Designing a minibinder against Escherichia coli PhnN

How can a helical binder cover aromatic rings while also satisfying the polar side chains and backbone groups around them? That is the problem posed by this site on PhnN, the ribose 1,5-bisphosphate phosphokinase of Escherichia coli.

Target sequence: MMGKLIWLMGPSGSGKDSLLAELRLREQTQLLVAHRYITRDASAGSENHIALSEQEFFTRAGQNLLALSWHANGLYYGVGVEIDLWLHAGFDVLVNGSRAHLPQARARYQSALLPVCLQVSPEILRQRLENRGRENASEINARLARAARYTPQDCHTLNNDGSLRQSVDTLLTLIHQKEKHHACL

Starting minibinder, 68 residues: DSREFNRIKDEVYKVMARNRNTPEDRREMRRLLRRLERLERKIEGDPDMEDTLEEVRQFMKVLRRRLQ

This is the structural model for those sequences.
């Protein structure tokens, strides 16, 4: 049975980065977190990515070595075809996804894709923003409005109101239920 | 649609990977740019396609710069 490609999305303030970091630290036997190929310096940003020059990116993309690829804000992003091997071996694969590229991911992976969008209730998000930063009420209201409009159609929602541990456990339970006890490899 | 955009992106990457400035490659880049322009018009104004539209426009900028 082929594994699922979990396309993890979330608006600013939803806790996506923290969730991904925690999943990378946990010992997993059936879930792999894919690295993205990015034309950004390896030391730049907060993501543990695979840095490529533009020429190297174009060469790999042109040789069909990237399963998904896109361009945003002067950078090229890719997910390597190695995830297809992992999925065929029965591993679930988690990708740091974007809402903008979800249609292309759906087109390629169809029923194997599990789109998941993080959500935080307006009350909890407001409290976190008030406790954390020095954003004024107008900035906080704008963030709340954007979060309310974020979730794409036909996407599972994952509540992130509670602890990070709870969110990780909920995600792993969702993945397990969709697989109906896939055999270990 | 998303399938047409994916096909266009694949061809753009192949042309970019060749990294040549031949008349044939420039002609291919102009054809790809016209396909992107048609796609832009088709999805412009659709609120569900705003993110896709932004990416389409980014690829148009890339090709226009290479053709200068």

Every structure and every effect on binding here is a computed prediction, not a measurement. Each round alters the running best, initially the starting design. Substitutions are always in the binder, and target residues are marked as PhnN's.

1. Problem: Does M16I make a better or a worse binder? Solution: Neither; predicted binding stays comparable. Met16, in helix 1, rests against PhnN's Phe58. Isoleucine is also hydrophobic, but the variant cannot be placed reliably, so contacts cannot explain the tie. Methionine stays.

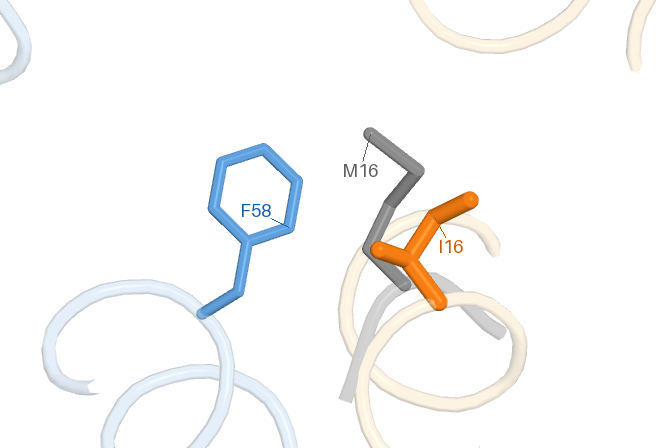
M16I beside PhnN's Phe58, with the old side chain gray, the new one orange and the target blue. In every panel, a dashed line is a polar contact in that particular model; the discussion ignores those that don't recur across predictions.

2. Problem: Does Q58H outperform the running best? Solution: Yes, by a large predicted margin. Gln58, in helix 3, contacts PhnN's His71. Histidine keeps that contact and also lies against PhnN's Tyr76, hydrogen-bonding to it, while the binder's Phe59 reaches the same tyrosine. A compact polar ring probably suits neighbours that are themselves both aromatic and polar. Q58H is carried forward.

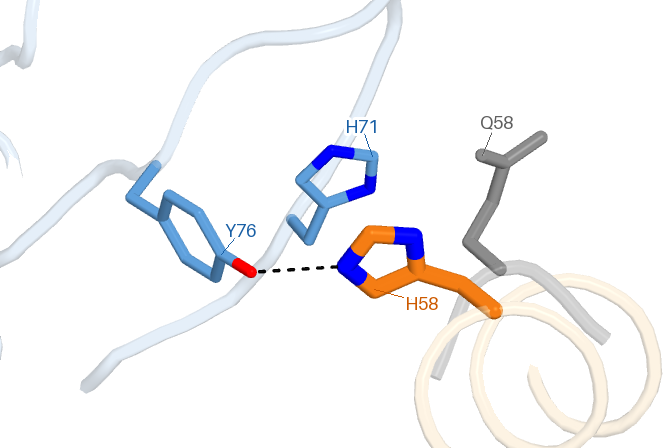
Q58H with PhnN's His71 and Tyr76.

3. Problem: Does S2V+Y13F+F59M weaken or strengthen binding? Solution: It greatly weakens predicted binding. In helix 1, Val2 gains contact with PhnN's Gln104. Phe13 stays against PhnN's Phe57, Phe58, Ala61 and Tyr76 but, lacking tyrosine's hydroxyl, loses the hydrogen bond to its Ser69. Met59 gives up phenylalanine's contact with PhnN's Tyr76. Losing that aromatic pairing may be costly, though no substitution is isolated. All are discarded.

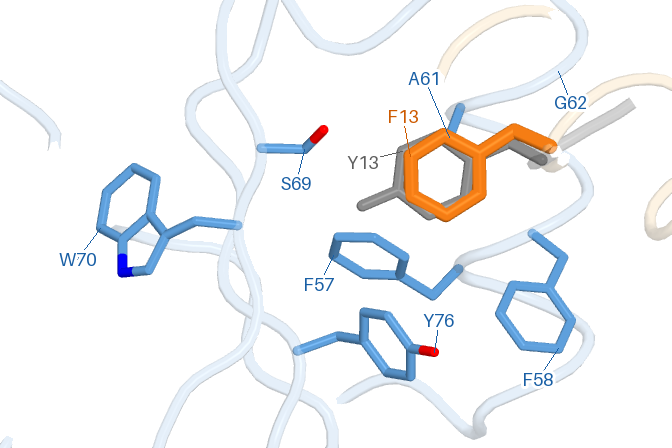
Y13F among PhnN's Phe57, Phe58, Ala61, Ser69 and Tyr76.

4. Problem: What is the expected effect of N6T+Y13S+H58F? Solution: Binding is expected to diminish sharply. Asn6, in helix 1, only grazes PhnN's Gln104, so the other positions are likelier causes: serine removes the ring filling the aromatic patch, and phenylalanine cannot make histidine's hydrogen bond to PhnN's Tyr76. Without a dependable model of this complex, that remains inference. The running best stands.

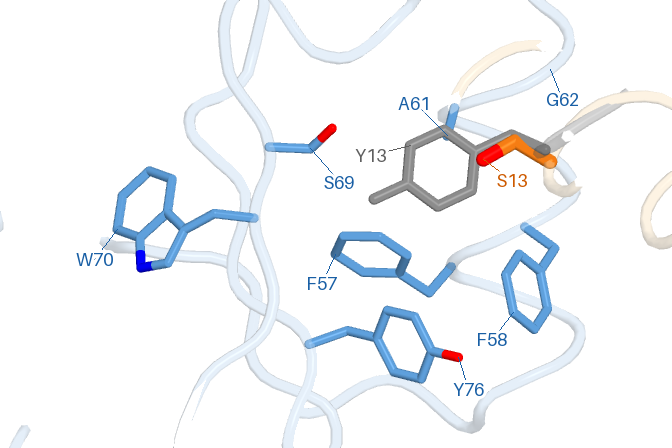
Y13S with PhnN's Phe57, Phe58, Ser69 and Tyr76.

5. Problem: Is the binder worse after K9N+M16L+V62I? Solution: Yes, it is predicted to bind far worse. Lys9, in helix 1, hydrogen-bonds to the backbone of PhnN's Ser69; asparagine, probably too short, makes no lasting contact. Leu16 still meets PhnN's Phe58, and Ile62 in helix 3, like valine, only skims its Tyr76. The binder also shifts, loosening Tyr13 from PhnN's Tyr76 and Glu55 from PhnN's Trp70. Nothing is kept.

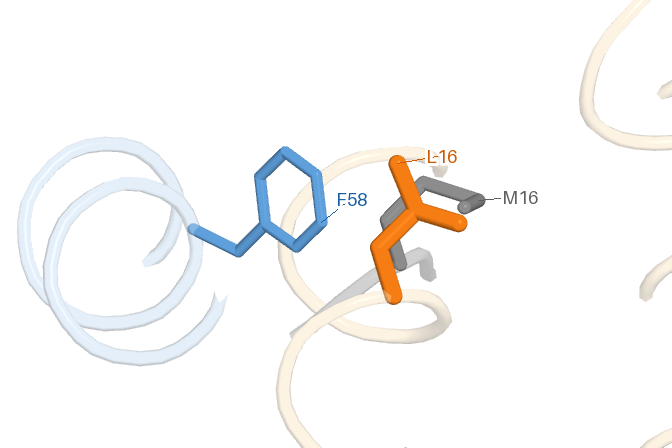
M16L beside PhnN's Phe58.

6. Problem: Does A17G give a better or a worse binder? Solution: Neither; computed binding is comparable. Removing this helix 1 methyl group loses contact with PhnN's Phe58, but the backbone hydrogen bond to its Gln55 survives. The binder's Met16 backbone and loop residue Asn19 now engage that glutamine too, perhaps offsetting the loss. The running best is unchanged.

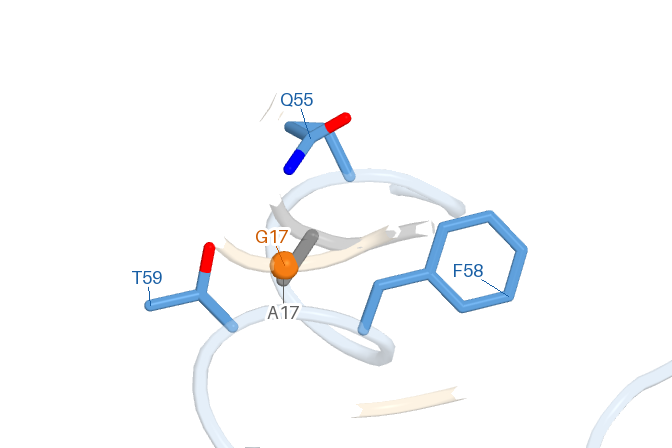
A17G near PhnN's Gln55, Phe58 and Thr59.

7. Problem: Does S2W+E11G+Y13F outperform the running best? Solution: Yes, slightly, in the prediction. Ser2 has no stable partner, whereas tryptophan's broad ring reaches PhnN's Pro103 and Gln104, a plausible source of the gain. Position 11 in helix 1 makes no lasting contact either way. Phe13 again holds the aromatic patch without bonding to PhnN's Ser69, suggesting that Y13F alone does not explain round 3. All three are carried forward.

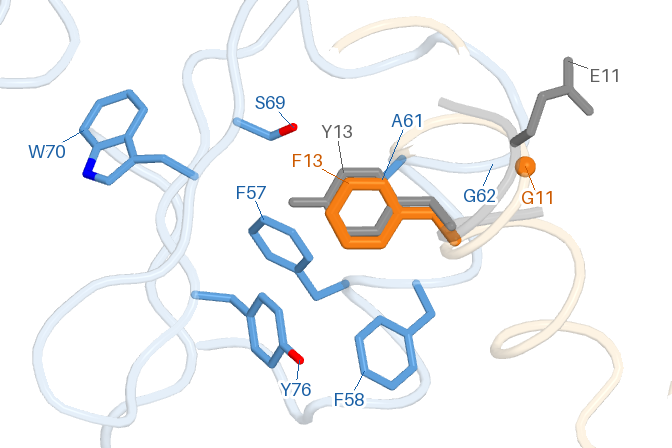
Y13F and E11G, with PhnN's Phe57, Phe58, Ser69 and Tyr76.

8. Problem: Does M16W+E55Y+H58W weaken or strengthen binding? Solution: It weakens modelled binding severely. Beforehand, Met16 touches PhnN's Phe58, while Glu55 in helix 3 lies against PhnN's Trp70 and hydrogen-bonds to its His71 backbone and His101. Bulkier rings replacing Glu55 and His58 may disrupt this polar fit, but the variant's placement is too uncertain to tell. The set is dropped.

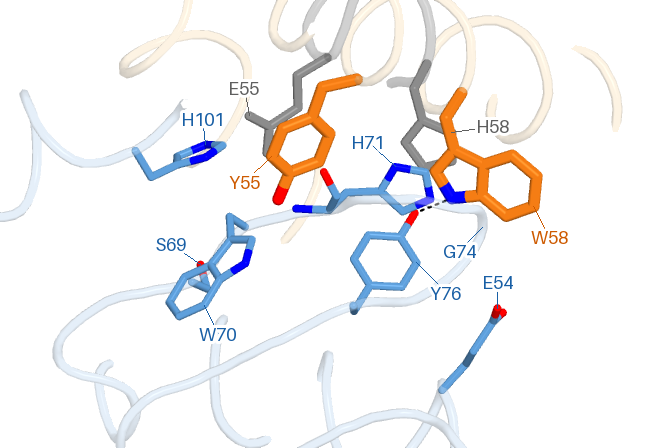
E55Y and H58W near PhnN's Trp70, His71, Tyr76 and His101.

9. Problem: What effect should we expect from N6W+A17G+D51H? Solution: Binding is expected to improve. Where Asn6 merely brushes PhnN's Gln104, tryptophan covers its Pro103, Gln104 and Ala107. Gly17 repeats the trade seen in round 6. In helix 3, His51 keeps contact with PhnN's Ala100 but forfeits aspartate's salt bridge to its Arg99. Since A17G alone is neutral earlier, surface buried by Trp6 is a plausible, though unisolated, cause. This becomes the running best.

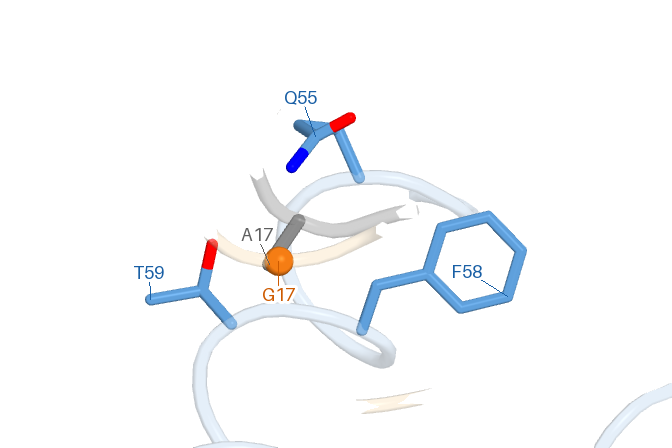
A17G with PhnN's Gln55, Phe58 and Thr59.

10. Problem: Is the binder worse after K9Y+K14H+M16I? Solution: Yes, its predicted binding is much worse. In the running best, Lys9 bonds to PhnN's Ser69 backbone, Lys14 in helix 1 leans on PhnN's Gly62, and Met16 meets PhnN's Phe58. No trustworthy arrangement emerges for the variant. Given the tie for M16I alone, suspicion falls on replacing flexible lysines with rings. None is retained.

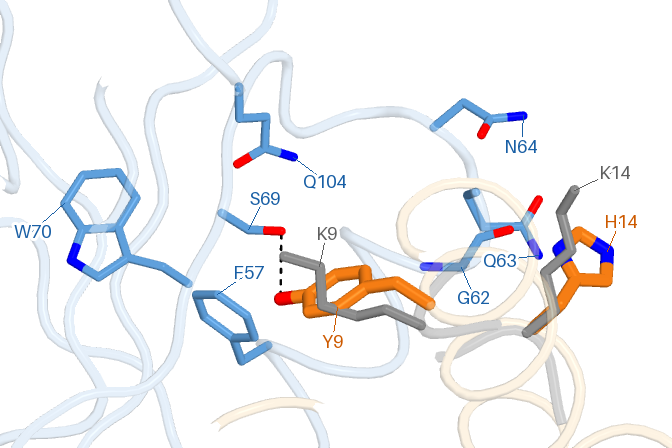
K9Y and K14H near PhnN's Gly62, Asn64 and Ser69.

11. Problem: Does K14R+H51Y+V62M make a better or a worse binder? Solution: Neither; the prediction is about the same. Arg14 preserves the contact with PhnN's Gly62, and Tyr51 that with PhnN's Ala100. Met62, longer than valine, settles against PhnN's Phe58 and Tyr76, yet the added contact brings no net benefit. The running best stays.

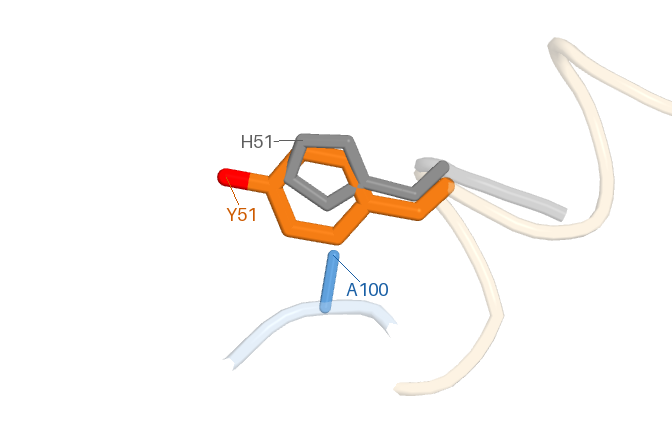
H51Y beside PhnN's Ala100.

12. Problem: Does K9R outperform the running best? Solution: No, it is predicted to underperform. Arginine keeps the bond to PhnN's Ser69 backbone and adds one to its Gln104. However, the binder's Glu55 leaves PhnN's Trp70 and bonds to the His71 side chain instead of its backbone, while the binder's His58 loses packing against PhnN's Tyr76. The larger charged group seems to disturb the fit of helix 3. Lysine remains.

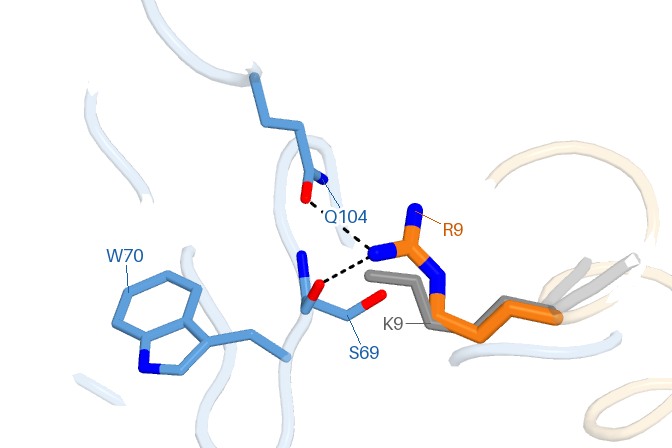
K9R with PhnN's Ser69, Trp70 and Gln104.

13. Problem: Does W2M+F13Y+M16W weaken or strengthen binding? Solution: Neither; modelled binding holds steady. Each replacement keeps its predecessor's partners on PhnN: Pro103 for Met2, the aromatic patch for Tyr13, and Gln55 and Phe58 for Trp16. The restored hydroxyl does not recover the bond to PhnN's Ser69. Tolerance of Trp16 here points toward the helix 3 substitutions as the trouble in round 8. The set is not adopted.

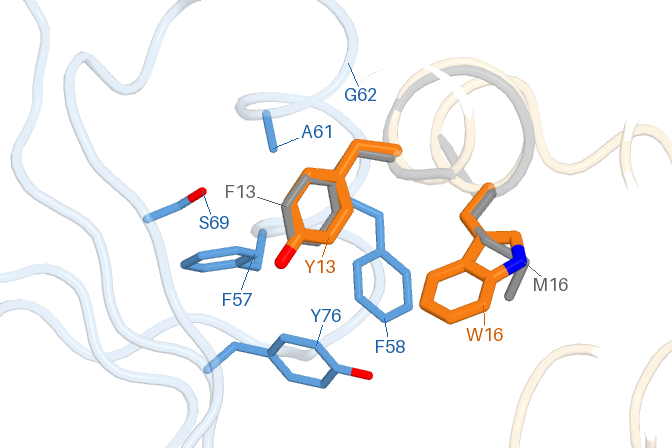
F13Y and M16W near PhnN's Phe57, Phe58, Ala61 and Tyr76.

14. Problem: What is the expected effect of D10S+K14A+M16I? Solution: Binding is expected to diminish. Position 10 in helix 1 has no stable partner before or after. Ala14 scarcely reaches PhnN's Gly62, and although Ile16 still meets PhnN's Phe58, the backbones of binder residues 16 and 17 both lose their bonds to its Gln55. Either loss could contribute. The substitutions are dropped.

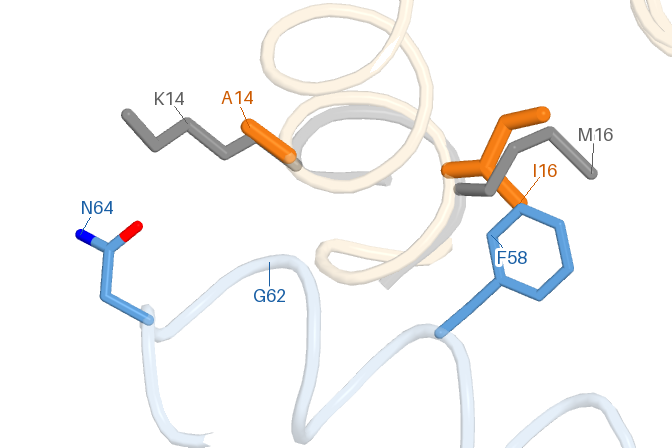
M16I and K14A with PhnN's Phe58, Gly62 and Asn64.

The overall best comes from round 9 and carries S2W+N6W+E11G+Y13F+A17G+D51H+Q58H. It is predicted to bind far better than the start, with a confidently modelled interface.

Final sequence: DWREFWRIKDGVFKVMGRNRNTPEDRREMRRLLRRLERLERKIEGDPDMEHTLEEVRHFMKVLRRRLQ

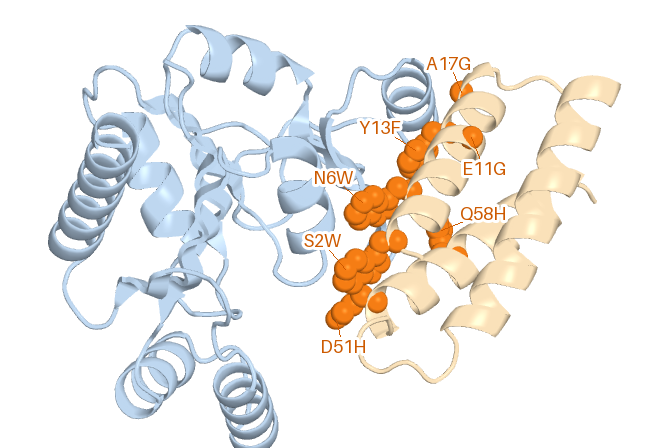
The final complex, with PhnN pale blue, the binder pale orange and side chains that differ from the start as orange spheres.

What, then, does PhnN want? On binder helix 3, the predictions most clearly favor histidine at 58, a small hydrogen-bonding ring against PhnN's His71 and Tyr76. Combined substitutions also suggest keeping Glu55 for its hydrogen bonds and Phe59 for its aromatic contact. On helix 1, the predictions favor phenylalanine or tyrosine at 13 for the aromatic patch, lysine at 9 for PhnN's Ser69 backbone, and probably lysine or arginine at 14. Large hydrophobic side chains at 2 and 6 appear to suit the surface around PhnN's Pro103. Binder positions 16, 17, 51 and 62 tolerate some variety.

The predictions argue against replacing Lys9, even with arginine, and, less directly, against removing the ring at 13, shortening 14, or putting bulkier rings at 55 and 58. An added contact seems worth little if it unsettles those already in place.